The target is a DUF1858 domain-containing protein from the FCB group.

Target sequence: MKKLITPDILIEDLVREFPELVGPLKDEGIVCLACGEPVWGTLGAQAEEKGITEIDDLVARMNTFLSATELTEN

Starting binder sequence: SMSKRFLIKAIKALIAAIEKGKLPPDKIEQIVKLIMYYLEKLGLDESFKERFQKIIEENEGDKEKLLEELRKFKEEVENQ

Structure prediction before any mutation:
């Protein structure tokens, strides 16, 4: 069963376990891959570095997407 | 792009949720808000956001019409 993400997820784990979020996160200003390699640190740390003040809203959007796509049968 | 596929999957999920009637209204509203956010974020013509919003508002009591309009809207997004 696929689960939710939190701000504490490592980008490396995010890219591995939730590759479908890499594109949407890039649109939000969070780069998960640099030169083909996962960026170091957690999602929350990257959001803070990029000046994103509403990390909980961002996480909620990603988790809404993950839950919604289960309805269409992966 | 990958973000466009993300949006299309969200629209498909909304259609499925309405068809099956298995999600509570607050969960459906979360999916609607997600779609609205990405319609604006992806830089699609602002009319897409307005049309999506009108589809939801104007067809609130008519499940069949709502589904028909959402399917048409999804096709239009796919063709962008």

All structures and outcomes here come from computed predictions of the interface, not from measurements.

Problem: How does I35V, in the binder's helix 2, compare with the starting design?

Solution: It ranks far higher and becomes the running best. Neither side chain keeps steady contact with the target, so the effect is presumably indirect. Binder F6 gains packing against target D27 and binder A13 against target L71, while binder I31 leaves target A68.

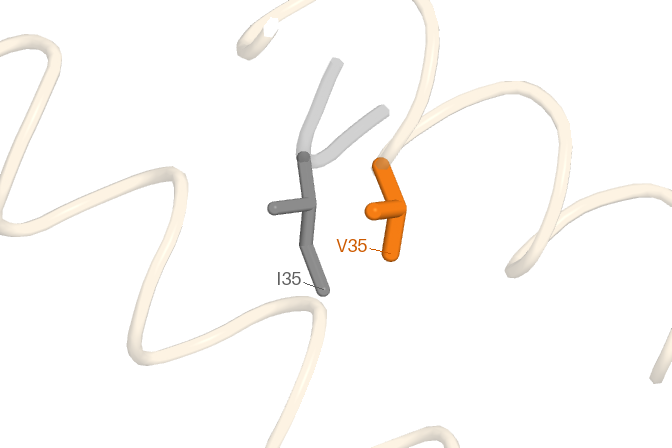
I35V, with no target residue near enough to draw; close-ups show old side chains in gray, new ones in orange and target residues in blue. Throughout, dashed lines are the polar contacts of just the one model drawn; only those that persist from model to model count as bonds in the text.

Problem: What happens when helix 1 takes F6Y, A13G and A16K together?

Solution: Predicted affinity increases, and all three swaps carry forward. Binder Y6 keeps the ring's packing against target G23, P24, D27 and F65 and adds a hydrogen bond to the G23 backbone. Binder K16 reaches target L71, while G13 gives up most of alanine's contact. No single swap can be credited.

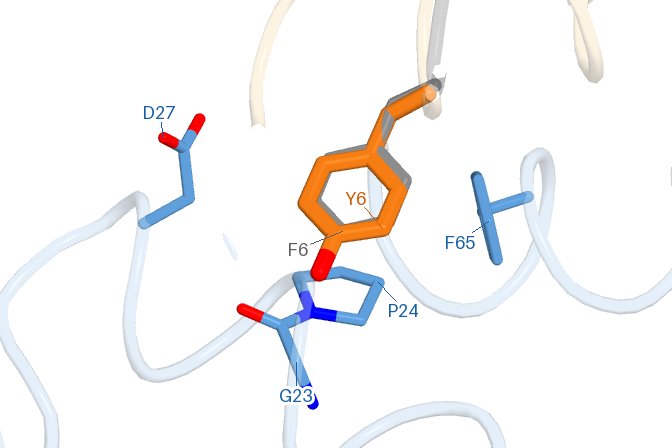
F6Y with target G23, P24, D27 and F65.

Problem: How does Y37W, a larger aromatic in helix 2, fare?

Solution: It scores below the running best and is dropped. Tryptophan still lies against target E28 and R61 but loses tyrosine's hydrogen bond to E28. Binder K41 also lets go of target D27, and either loss may contribute.

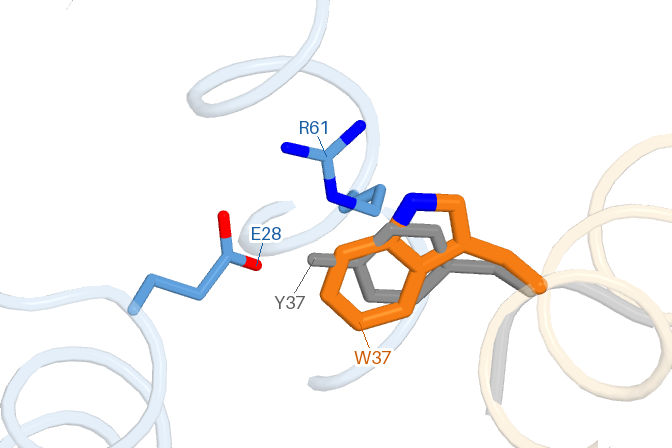
Y37W with target E28 and R61.

Problem: What does Y37R, a positive charge at the same position, do?

Solution: This variant is predicted to bind far worse and is set aside. Arginine forms a salt bridge with target E28 but sits close to the positive target R61. Repulsion and loss of the ring probably outweigh the new pairing.

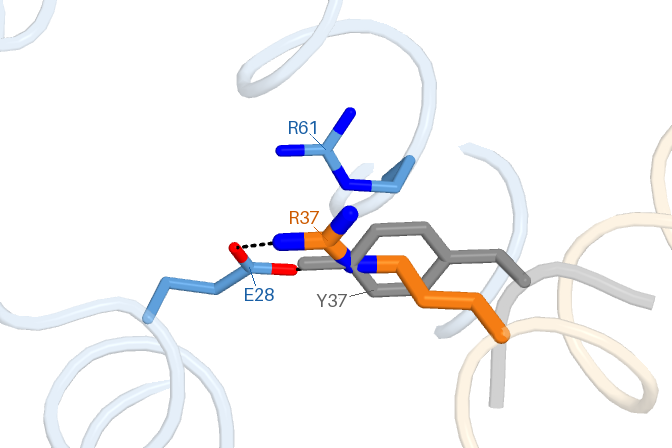
Y37R beside target E28 and R61.

Problem: Where does a variant with K20Y in helix 1 and Q30M and Y37M in helix 2 rank?

Solution: It ranks far lower and is not kept. In the running best, binder K20 hydrogen-bonds to the backbone of target L71, Y37 bonds to target E28, and Q30 grazes target T64. The variant cannot be placed reliably on the target, so its contacts are unknown.

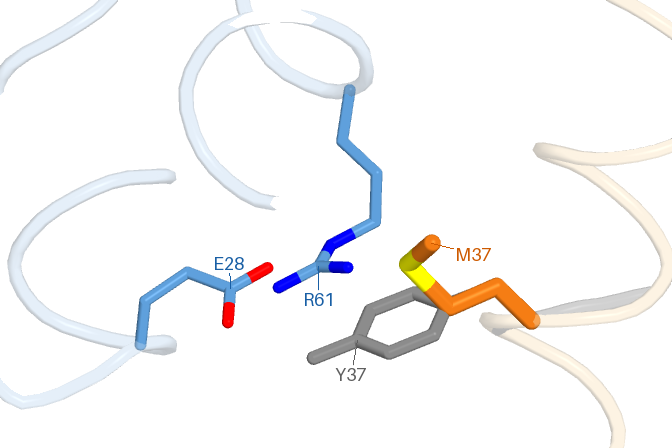
Y37M laid onto the earlier design's pose, with target E28 and R61.

Problem: What is the effect of N79Q in helix 4?

Solution: Predicted affinity is essentially unchanged, so N79 stays. Neither amide has lasting contact with the target, which fits the result.

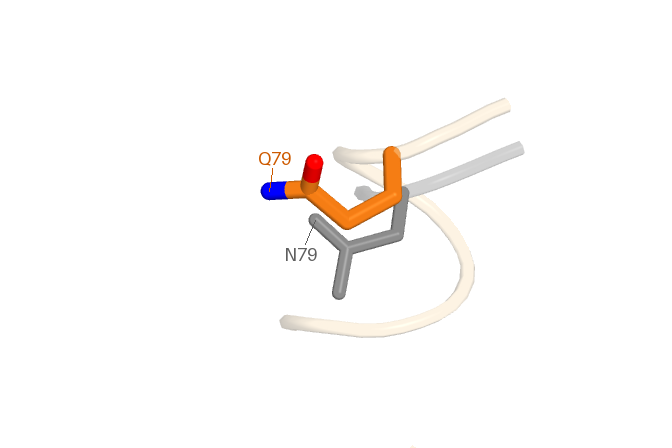
N79Q, with no target residue close enough to show.

Problem: How does L23A, which shortens a side chain in a binder loop, score?

Solution: It scores about level with the running best, which keeps L23. Leucine only brushes target L71, and alanine loses that touch. Binder K9 also comes away from target T69, apparently at little cost.

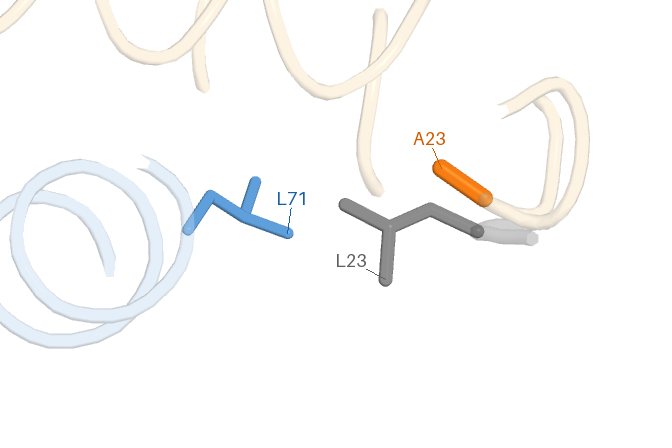
L23A with target L71.

Problem: What follows from combining G13W in helix 1 with L34T and K41Y in helix 2?

Solution: Predicted affinity decreases sharply, and the swaps are discarded. Beforehand, binder L34 rests against target R61, T64 and F65, K41 bonds to the backbone of target D27, and G13 skims target A68, L71 and T72. No dependable pose emerges afterward; crowding, lost packing and a lost bond are all possible causes.

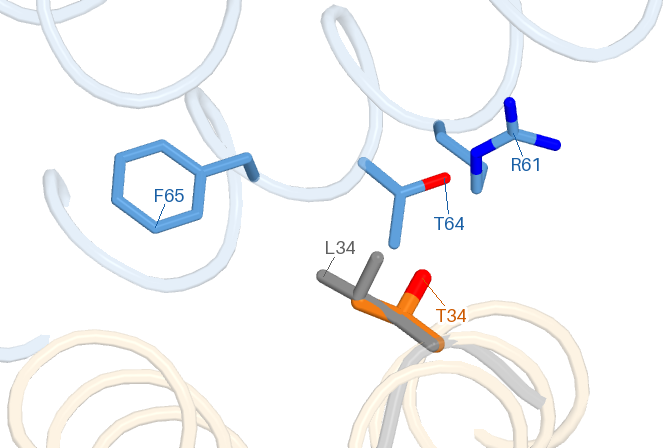
L34T overlaid on the earlier design's pose, with target R61, T64 and F65.

Problem: How does the helix 2 swap L34F do on its own?

Solution: It scores far below the running best, so L34 remains. Leucine fits against target R61, T64 and F65, whereas the phenylalanine variant has no trustworthy placement. Being hydrophobic is apparently not enough here.

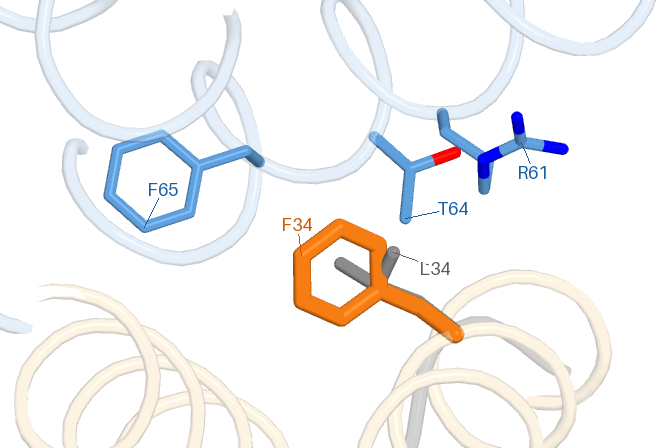
L34F with target R61, T64 and F65.

Problem: What does Y38W, also in helix 2, change?

Solution: The variant ranks far lower and is dropped. Binder Y38 makes only glancing contact with target P24, D27, M62 and F65, yet with tryptophan the modelled complex is uncertain. Such light contacts do not explain so large a fall, though the bigger ring may lack room.

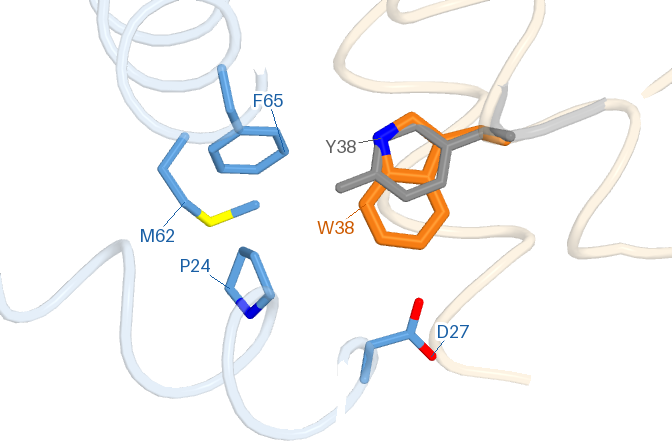
Y38W laid onto the earlier design's pose, with target P24, D27, M62 and F65.

Problem: How do M2E, Y6S and K9R fare together in helix 1?

Solution: The variant is predicted to bind far worse and is not kept. Binder S6 hydrogen-bonds to target D27 but loses tyrosine's broad packing and its bond to target G23. Binder E2 and R9 keep their predecessors' contacts. The missing ring is thus the likeliest cause, although E2 also brings negative charge near target D27.

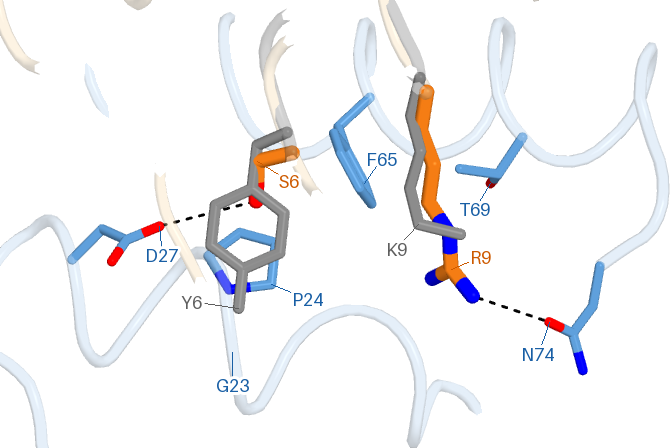
Y6S and K9R with target G23, P24, D27, F65, T69 and N74.

Problem: What about Y6W, K9P and K16A in the same helix?

Solution: Predicted affinity decreases, and the running best stands. Binder W6 covers the same target residues as tyrosine, without the bond to target G23. Binder P9 keeps target F65 but loses T69, and A16 still meets target L71. Proline may also strain the helix, but these effects cannot be separated.

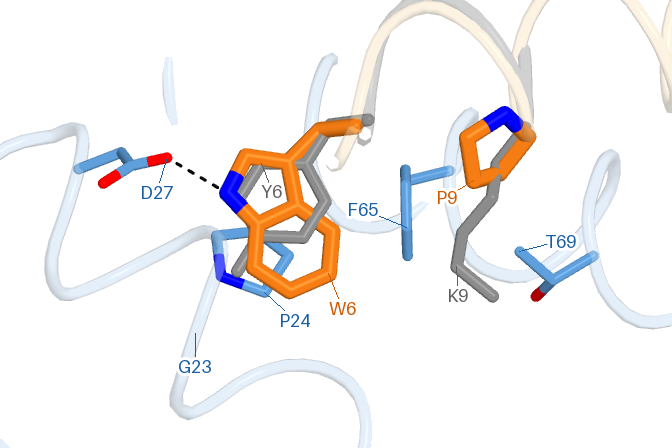
Y6W and K9P with target G23, P24, D27, F65 and T69.

Problem: Where does Y6L alone rank?

Solution: It ranks far lower, so Y6 stays. Leucine touches target P24, D27, E28 and F65 but not G23, and the binder shifts. New links form, including a salt bridge from binder R5 to target D27, but binder S3 and Y37 lose their hydrogen bonds to target D27 and E28. The ring appears to help position the whole binder.

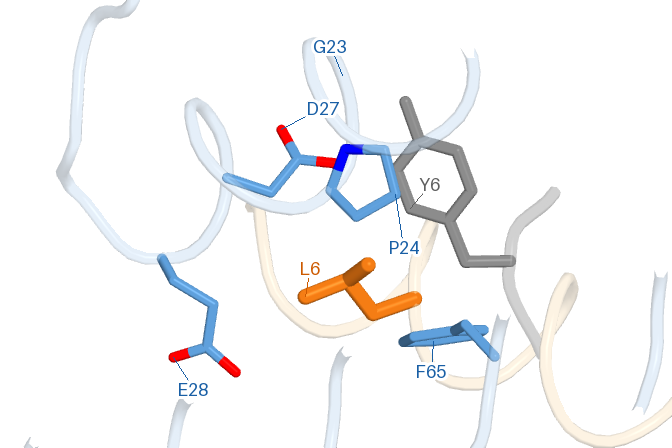
Y6L with target G23, P24, D27, E28 and F65.

Problem: What happens with L34I, which exchanges leucine for its isomer?

Solution: Predicted affinity decreases steeply, and the swap is rejected. Leucine's packing against target R61, T64 and F65 gives way to a complex too uncertain to interpret. Isoleucine branches nearer the backbone, so this result and L34F together suggest that shape matters here.

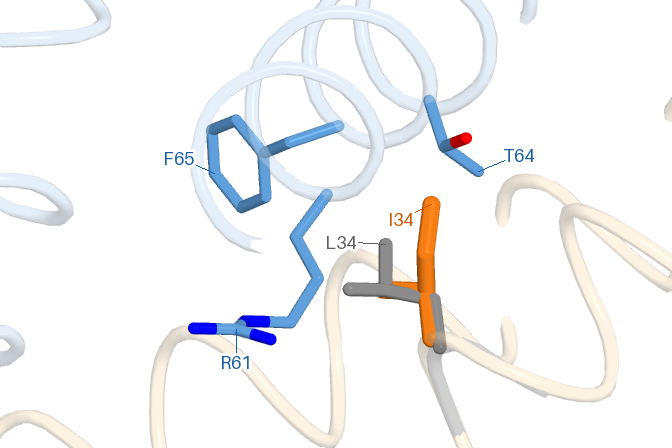
L34I overlaid on the earlier design's pose, with target R61, T64 and F65.

Problem: How does Q30S, a smaller polar residue in helix 2, compare?

Solution: It ranks about the same and is not adopted. Both side chains merely graze target T64, suggesting that this position contributes little.

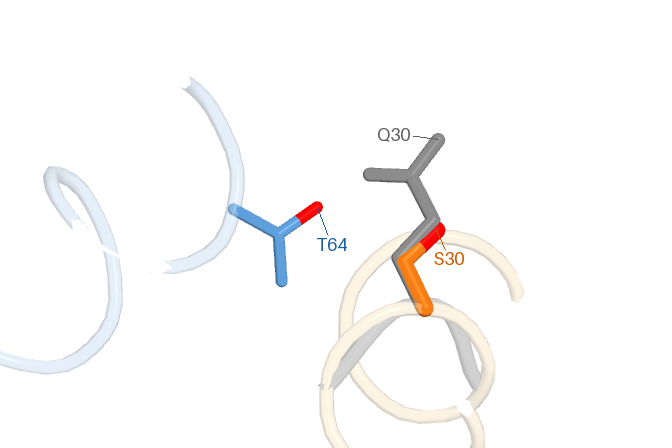
Q30S with target T64.

Problem: What does removing a charge from helix 1 with K9L do?

Solution: The variant is predicted to bind about as well, and K9 is retained. Leucine lies against target F65 and T69 just as lysine does, so the contact probably relies on lysine's carbon chain more than its charge.

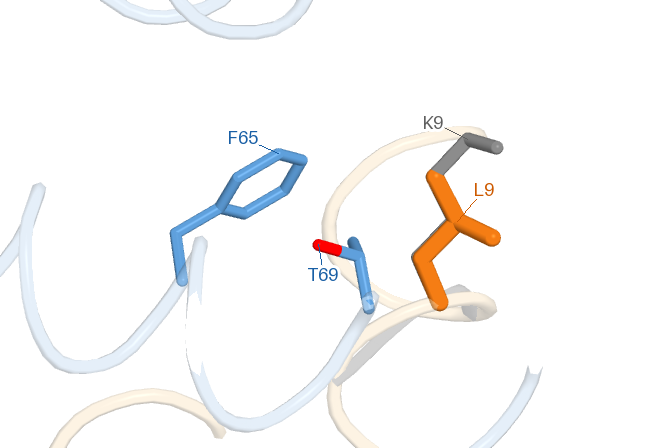
K9L with target F65 and T69.

Problem: How do Y6N in helix 1, L23R in the loop and I31S in helix 2 score together?

Solution: They score far below the running best and are dropped. The swaps remove the ring covering target G23, P24, D27 and F65, the leucine near target L71, and the isoleucine against target T64. No reliable pose results. Ring loss fits the earlier position 6 variants but is not isolated here.

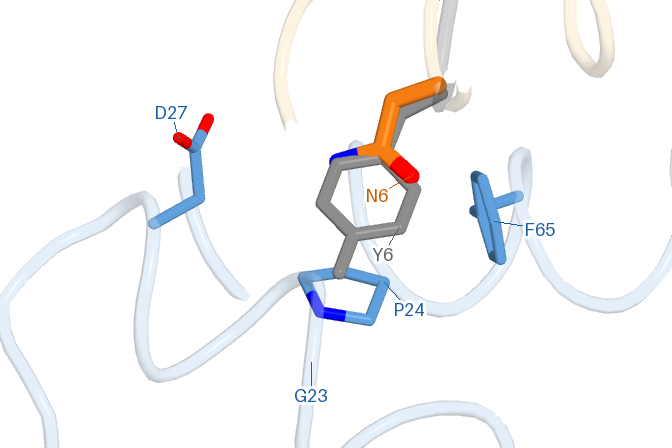
Y6N laid onto the earlier design's pose, with target G23, P24, D27 and F65.

Problem: What is the effect of Y37A, which leaves a methyl group at this helix 2 position?

Solution: The variant is predicted to bind far worse, so Y37 remains. Alanine has neither the hydroxyl that bonds to target E28 nor the ring that rests against E28 and R61, and the binder's placement becomes uncertain. Taken with Y37W and Y37R, this suggests that both features count.

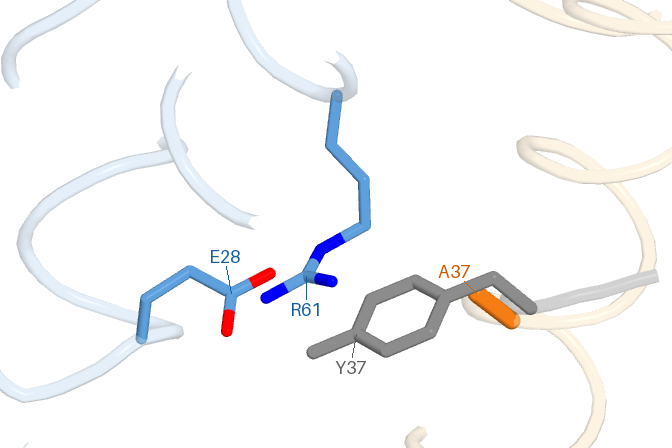
Y37A with target E28 and R61.

Problem: How does K27L, a hydrophobic residue replacing a charged one in helix 2, fare?

Solution: It scores above the running best and takes its place. Lysine has no steady target contact, whereas leucine lightly touches target S67 and L71, and binder L23 settles back against L71. A more continuous hydrophobic patch there may explain the gain.

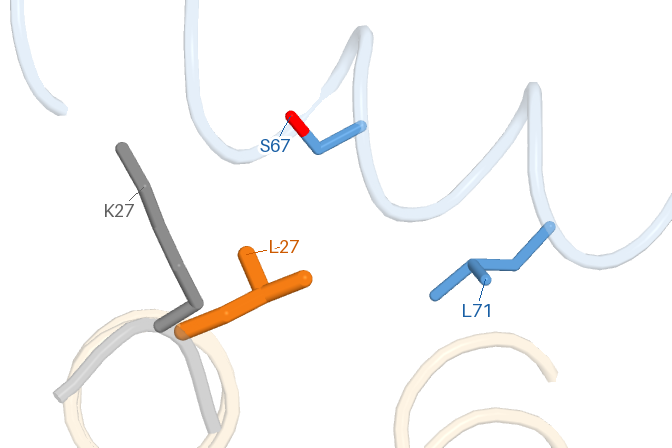
K27L with target S67 and L71.

The best design overall carries I35V, F6Y, A13G, A16K and K27L. It ranks far higher than the start, and its interface is predicted with confidence.

Final binder sequence: SMSKRYLIKAIKGLIKAIEKGKLPPDLIEQIVKLVMYYLEKLGLDESFKERFQKIIEENEGDKEKLLEELRKFKEEVENQ

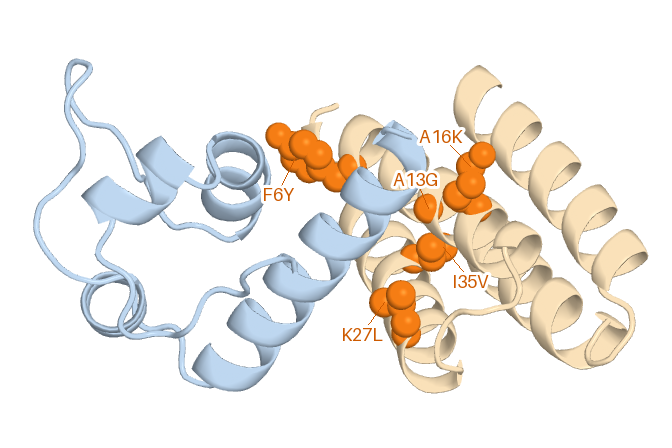
The final complex, with the target in pale blue, the binder in pale orange and side chains that differ from the start as orange spheres.

The predictions favor three main binder anchors. Position 6 wants an aromatic ring over target G23, P24, D27 and F65, supplied by tyrosine in the best design. Position 34 wants leucine against target R61, T64 and F65. Position 37 wants tyrosine, which hydrogen-bonds to target E28 and lies against R61 without adding positive charge.

Around these, binder S3 and K41 offer hydrogen bonds to target D27, I31 meets target T64 and A68, and the carbon chains of K16, K20, L23 and L27 gather around target L71. Valine is favored over isoleucine at binder position 35 despite having no steady target contact, while positions 9, 23, 30 and 79 tolerate the single swaps tried. The predictions argue against removing the ring at 6, reshaping the leucine at 34, replacing the tyrosine at 37 or enlarging the ring at 38.